Researcher: This site on cystatin from Oxyuranus microlepidotus poses a mixed chemical problem: a binder has to cover greasy side chains and exposed loop backbone while accommodating charges of both signs nearby.

The target sequence is: IPGGISPRSVTDPDVQKAAEFAVQEYNALSTNAYYYKQLRIVEAQSQVVAGAKYYLTMELMKTKCAKTTGKPKVYKEIQNCELPPKAQQEKLTCHFQVWSRPWLEKMELTKMSCN

The starting design, a 76-residue minibinder, is: SAQEAFLEYLLASGEEALEELYAAAGSPEEMDRGFQKIKAFYRREFMANGFSSPEALAEHDRRFDELYEEFKRRYQ

Structure prediction before any mutation:
Amino acid sequence: IPGGISPRSVTDPDVQKAAEFAVQEYNALSTNAYYYKQLRIVEAQSQVVAGAKYYLTMELMKTKCAKTTGKPKVYKEIQNCELPPKAQQEKLTCHFQVWSRPWLEKMELTKMSCN
Amino acid sequence: SAQEAFLEYLLASGEEALEELYAAAGSPEEMDRGFQKIKAFYRREFMANGFSSPEALAEHDRRFDELYEEFKRRYQ
Repeated sequence: IPGGISPRSVTDPDVQKAAEFAVQEYNALSTNAYYYKQLRIVEAQSQVVAGAKYYLTMELMKTKCAKTTGKPKVYKEIQNCELPPKAQQEKLTCHFQVWSRPWLEKMELTKMSCN
Repeated sequence: SAQEAFLEYLLASGEEALEELYAAAGSPEEMDRGFQKIKAFYRREFMANGFSSPEALAEHDRRFDELYEEFKRRYQ
């Protein structure tokens, strides 16, 4: 059915860019004292609208990088953060909806829900 | 056909994207660059939905170029 929600490859570059944006938005909105980085994209779906809306299920992990009063870290910097020892690691599963319109150079996080 | 139905859906969505681009662009050059982004974006969506043969992609590209030329004539 045209306009429906369809599965997407997690390795699709458009999916990866939406995931990158979602991670940055999660960290900007979260009140946690530490940055969380992407571990993997569990599932991705998309829907064609004016642009596309991406539905992402992702696993994030708390890092050793504390948030400071300085300039916030961007995605690449967050992904370089070290993880705690395995005994202290706990995954966070998040569901994101990201609306992308590249011709406007615009991405918007329209929904976020983490457990 | 499923291909034609989806392509027509993409073209309708693409026309809306052109209207948004037109409202934001400050020059014909910006329109041309923005249109190439629109076409490339919808091309990837077309492929992601299973329509990736050279013939299907050629038809996609032709229809989007036609849409853009018609759009430009409307706003001359």

Modeller: The binder meets the site with its first two helices. All structures and outcomes here are computed predictions, untested by experiment. Each round is compared with the baseline, the best design so far, and its mutations carry forward only if it improves on that.

Researcher: What happens with E20Y in helix 1 and R44N in helix 2?

Modeller: The modelled interaction stays about the same. Position 20 trades its salt bridge with target R101 for contact with target A50 and W99, while N44 loses the bridge to target D14. Some contacts elsewhere also disappear, but the tyrosine's new packing may offset the losses.

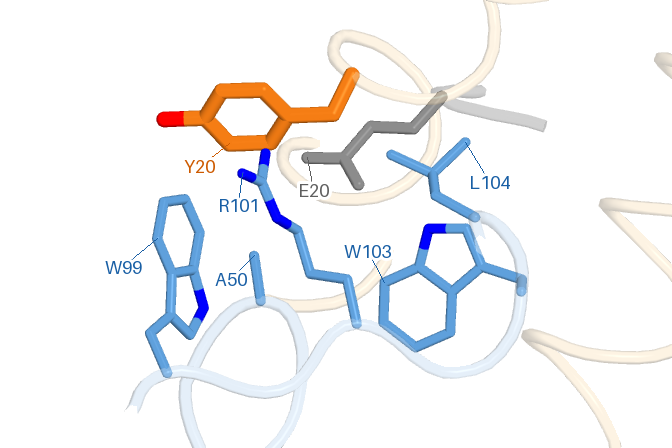
E20Y near target A50, W99 and R101, with the old side chain gray, the new one orange and target residues blue. These views use one predicted model apiece and draw its polar contacts as dashes; the text follows the consensus of the predictions, so the two can differ.

Researcher: And N49S, in helix 2?

Modeller: Predicted binding is essentially unchanged. The shorter serine loses asparagine's hydrogen bond to target S6, which suggests that this bond contributes little here.

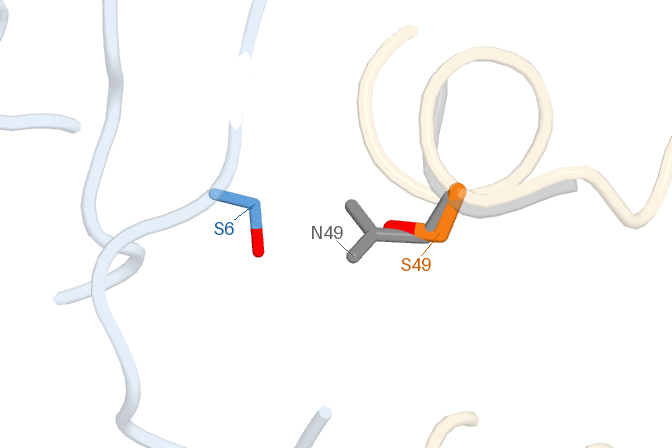
N49S beside target S6.

Researcher: What does S13A do in helix 1?

Modeller: It makes no appreciable difference to predicted binding. Serine hydrogen-bonds to the backbone of target V49, whereas alanine only grazes that loop. Alanine's preference for helices may compensate.

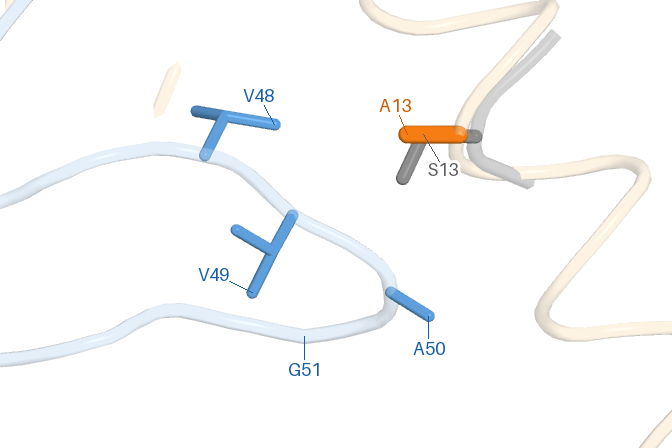
S13A beside the target stretch from V48 to G51.

Researcher: How does G34F fare in helix 2?

Modeller: It is predicted to bind worse. The ring, like the glycine, hardly reaches target W103, although binder L21 gains contact with target W103 and L104. The contacts don't explain the decline.

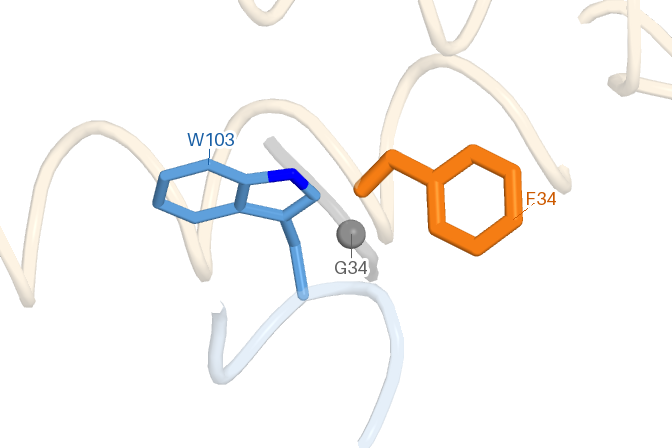
G34F near target W103.

Researcher: What about Y42R with A48E, both in helix 2?

Modeller: The modelled interaction gets weaker. Arginine keeps tyrosine's hydrogen bonds to the backbone of target V49 and G51 but loses its packing against target V48 and W103. E48 still lies against target R8, now bringing a negative charge near target D12. Lost aromatic packing or charge repulsion could be responsible.

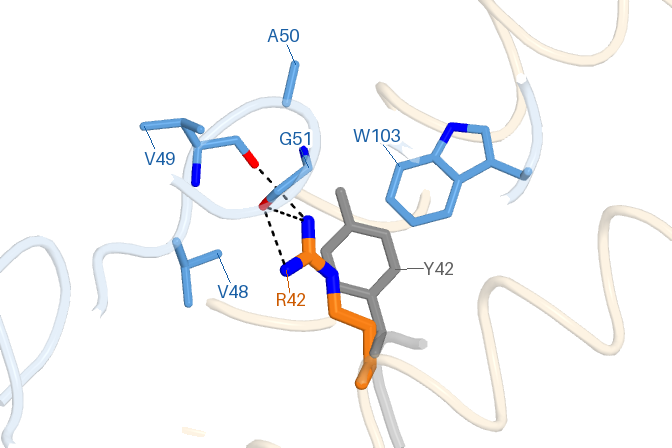
Y42R among target V48, V49, G51 and W103.

Researcher: And L10Q with E16L, in helix 1?

Modeller: The pair is predicted to diminish binding. L10 rests on target V48, which glutamine only skims, and position 16 loses a marginal contact with target A50. Poorer nonpolar cover for the valine seems the likelier cause, though neither mutation is isolated.

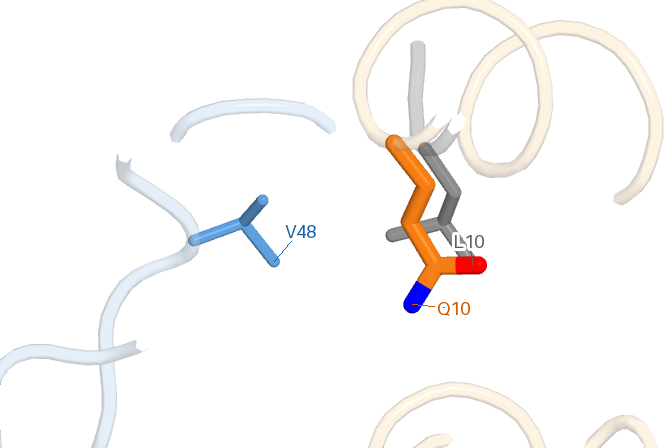
L10Q beside target V48.

Researcher: What does F41R do in helix 2?

Modeller: This variant is predicted to bind worse. Phenylalanine nestles among target G51, A52, P102 and W103. Arginine keeps the proline and tryptophan contacts, adding a salt bridge to target D14 and hydrogen bonds to target Y54 and S100. Those bonds apparently cannot repay losing the ring and stripping water from a charge.

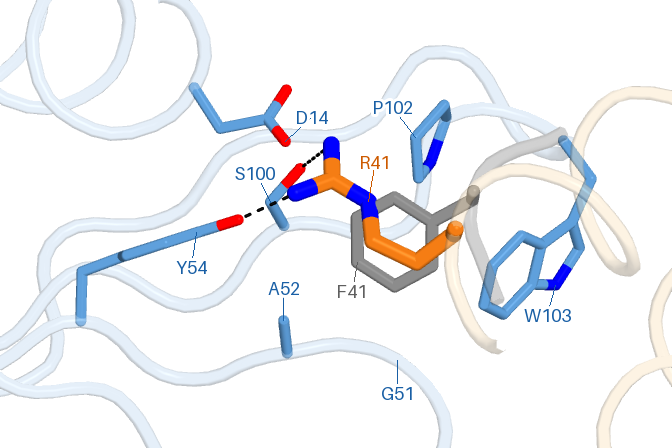
F41R with target D14, Y54, S100, P102 and W103.

Researcher: How about A5M and E20A, in helix 1?

Modeller: Together they weaken the modelled interaction. Position 5 only brushes target P2 either way, while A20 gives up the salt bridge to target R101. Binder S13 and Y42 also lose their bonds to target V49's backbone, with S13 shifting to target A50. That points tentatively to position 20.

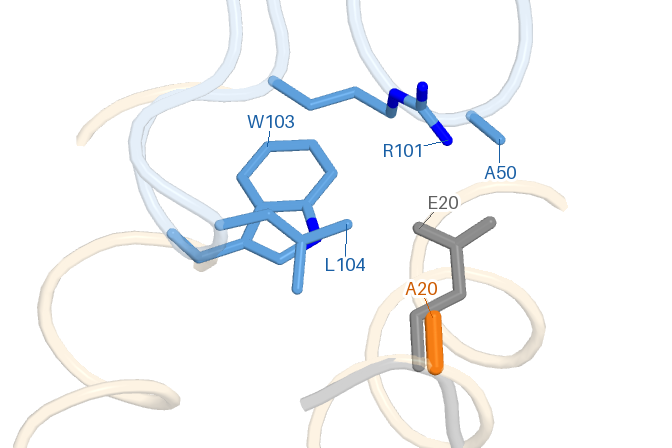
E20A near target R101 and L104.

Researcher: What comes of L10I with F41D?

Modeller: The modelled interaction gets much weaker. Isoleucine preserves the contact with target V48, but aspartate retains only target P102 from the ring's partners and sits near the like-charged target D14. Binder Y42 also loses target W103. An acid in this largely nonpolar patch is the probable cause.

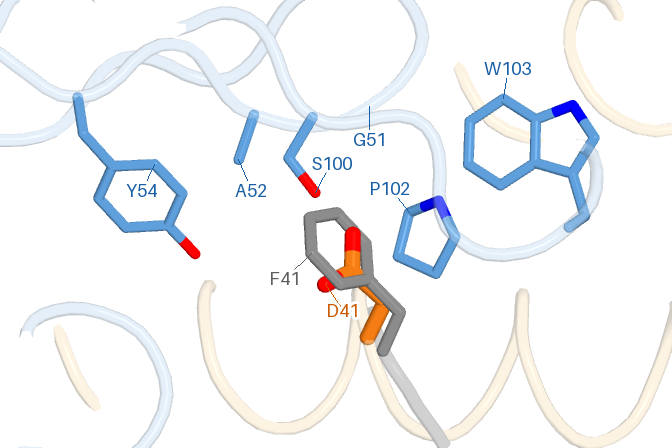
F41D among target G51, A52, P102 and W103.

Researcher: And F6I with E20Q, in helix 1?

Modeller: Predicted binding holds about level. Position 6 loses contact with target P2, and glutamine replaces the salt bridge with hydrogen bonds to target R101 and W103. A neutral polar partner may therefore suffice for that arginine.

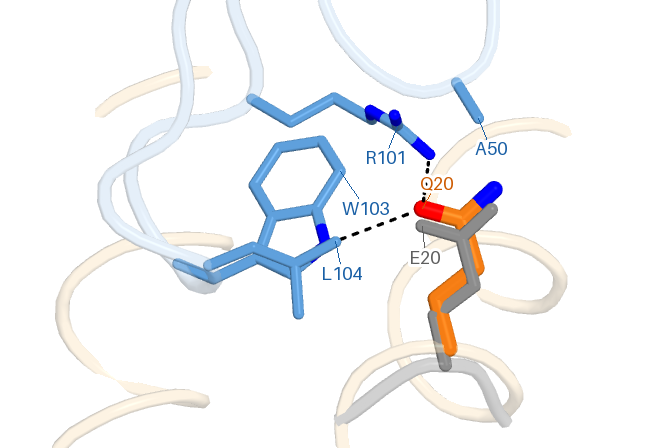
E20Q near target R101 and W103.

Researcher: What about E20V alone?

Modeller: It is predicted to diminish binding sharply. Valine touches target L104 instead of pairing with target R101, and binder S13 and Y42 again lose their bonds to target V49. Besides lacking a polar tip, this short, branched side chain may suit the helix poorly and shift its seating.

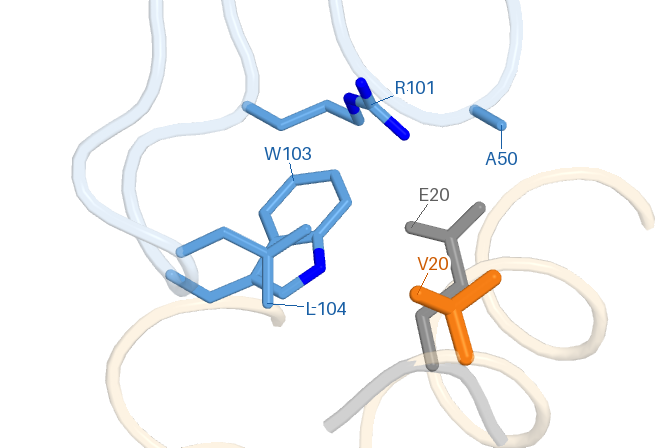
E20V near target R101 and L104.

Researcher: What does E45M do in helix 2?

Modeller: It is predicted to boost binding and joins the baseline. Glutamate forms a salt bridge with target R8 and a hydrogen bond with target Y54, but lies close to the acidic target D14. Methionine gives up those bonds, keeps contact with target V48 and adds target A52, while binder F6 also reaches that valine. Relieving repulsion and burying a nonpolar chain plausibly outweigh the lost bonds.

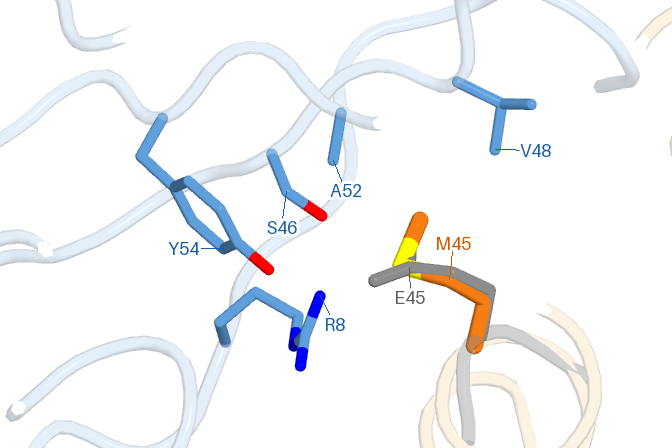
E45M among target R8, V48, A52 and Y54.

Researcher: How do I38T and N49S fare, in helix 2?

Modeller: The modelled interaction is much as before. Threonine still meets target W103, and serine again drops the bond to target S6. Binder L21 gains contact with the tryptophan as binder K37 and F41 lose it, perhaps an even exchange.

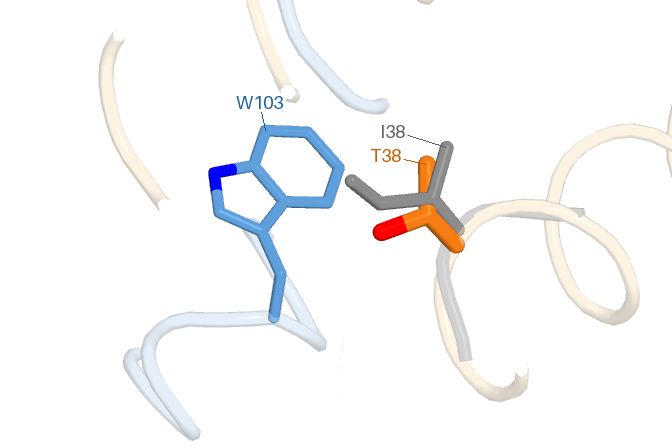
I38T beside target W103.

Researcher: And Y9T in helix 1 with K37I in helix 2?

Modeller: That design is predicted to bind better, so both enter the baseline. Threonine stays against target V48, shedding tyrosine's bond to that residue's backbone and its contacts with target P2 and G3. Isoleucine loses lysine's salt bridge to target E105 but covers target P102 as well as W103. The added nonpolar fit may help, though the credit can't be divided.

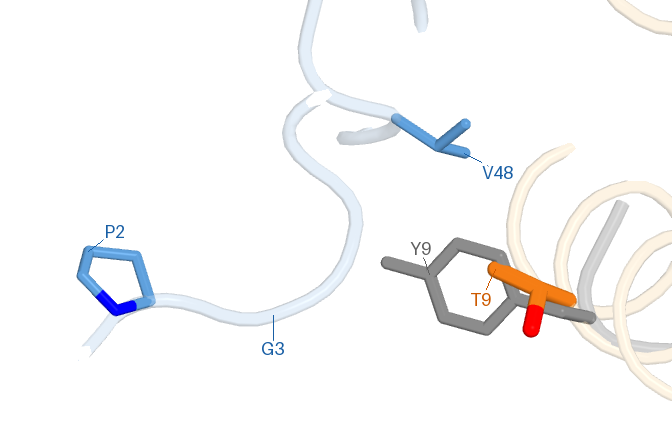
Y9T with target P2, G3 and V48.

Researcher: What happens when E20Y comes with I38A?

Modeller: The modelled interaction gets weaker. In this baseline E20 pairs with target R101, hydrogen-bonds to target W103 and touches target L104, whereas tyrosine makes only glancing contacts. A38 still meets the tryptophan. Tyrosine lacks the packing it finds in the earlier round, which may explain the difference, but the smaller alanine could also matter.

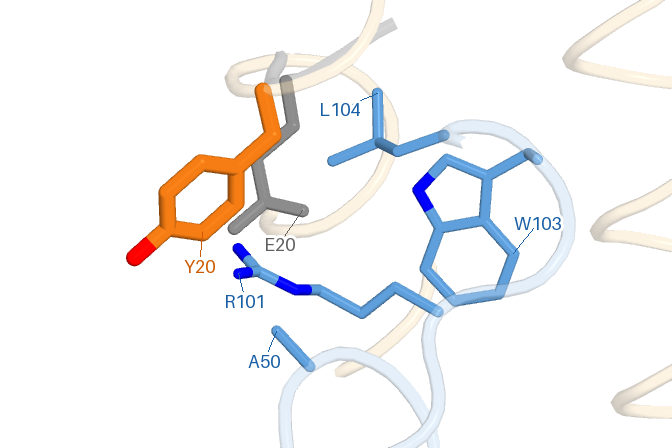
E20Y near target A50, R101, W103 and L104.

Researcher: How about M45W?

Modeller: It is predicted to bind far worse. Tryptophan keeps methionine's partners and adds target R8, S46 and Q47, hydrogen-bonding to the serine. However, binder Y42 loses its bond to target V49, and binder N49 its bond to target S6. The bulky ring may push its neighbours out of place.

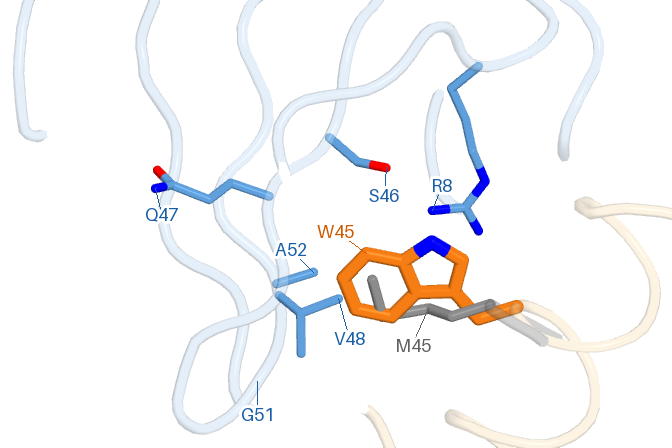
M45W among target R8, S46, Q47, V48 and A52.

Researcher: And A17K in helix 1 with M45L?

Modeller: Predicted binding falls steeply. In the baseline, A17 sits against target W103 and M45 against target V48 and A52. The variant cannot be placed reliably on the target, so its contacts are unknown. Lysine might crowd the tryptophan, or leucine might fit poorly.

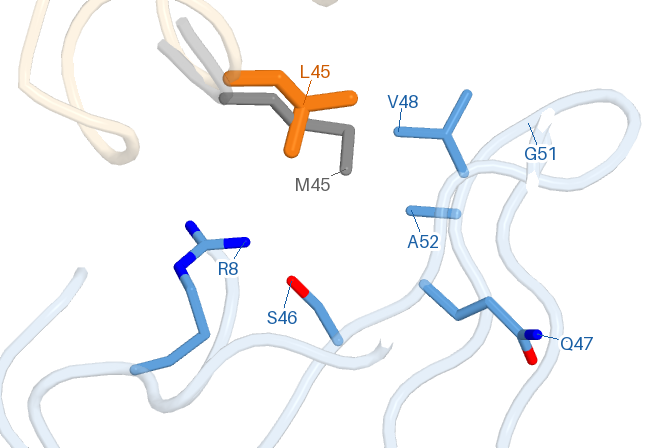
M45L with target V48, G51 and A52.

Researcher: What does S13A do alongside N49Q?

Modeller: The modelled interaction gets stronger, and both mutations carry forward. Alanine again forfeits the backbone bond to target V49, glutamine keeps the bond to target S6, and binder Y42 gains packing against target G51. Since S13A alone is neutral on an earlier baseline, glutamine's longer reach may help, but this round doesn't isolate it.

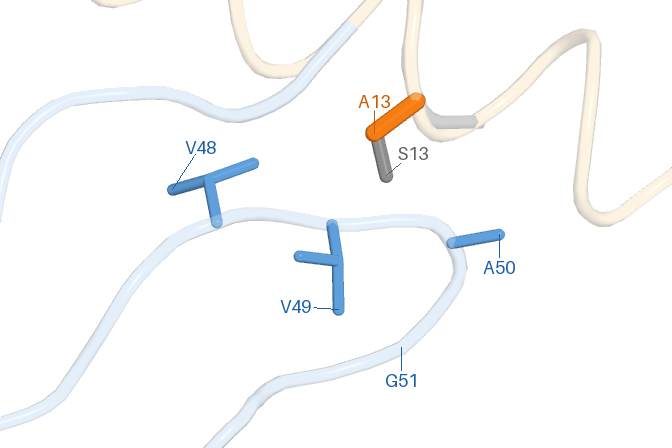
S13A beside target V48, V49, A50 and G51.

Researcher: And Q49K?

Modeller: Predicted binding hardly moves, so glutamine stays. Lysine also hydrogen-bonds to target S6, suggesting that either long polar chain serves.

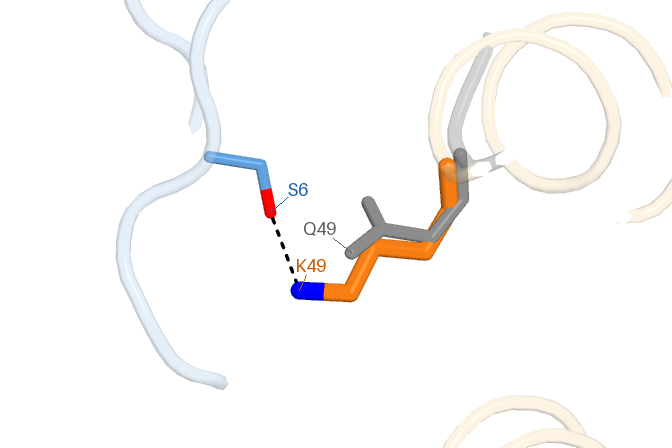
Q49K beside target S6.

Researcher: Which design is best overall?

Modeller: The one carrying Y9T, S13A, K37I, E45M and N49Q. It is predicted to bind far better than the start, with a confidently modelled interface.

Its sequence is: SAQEAFLETLLAAGEEALEELYAAAGSPEEMDRGFQIIKAFYRRMFMAQGFSSPEALAEHDRRFDELYEEFKRRYQ

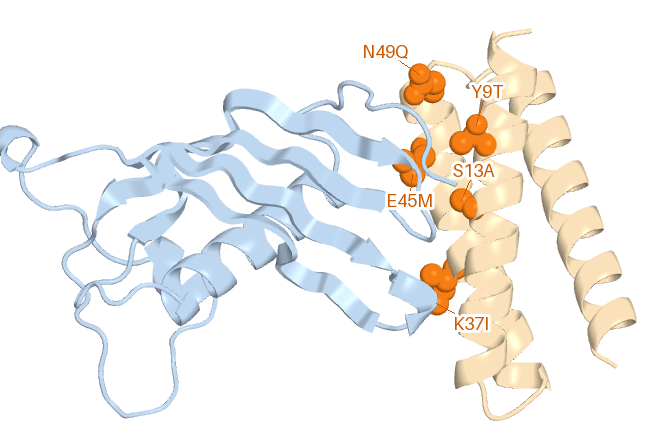
The final complex, with the target pale blue, the binder pale orange and side chains that differ from the start as orange spheres.

Researcher: So what does this target want from a binder?

Modeller: The predictions favor a well-fitted nonpolar core. Binder F6, T9, L10 and M45 cover target V48, while binder A17, I37, I38, F41 and Y42 surround target W103. Position 41 does best with phenylalanine and position 45 with flexible methionine, and tyrosine at 42 combines packing with hydrogen bonds to the target's loop backbone.

Around that core, they favor a long polar side chain at 20 facing target R101, with glutamate retained and glutamine apparently tolerated. Binder R44 pairs with target D14 and binder Q49 bonds to target S6, although these contacts seem more forgiving.

They disfavor charge at 41, glutamate or tryptophan at 45, valine at 20 and phenylalanine at 34. Paired mutations also cast doubt on glutamine at 10, lysine at 17, alanine at 20 and arginine at 42. Extra contacts or salt bridges are not expected to strengthen binding when they cost the core its fit.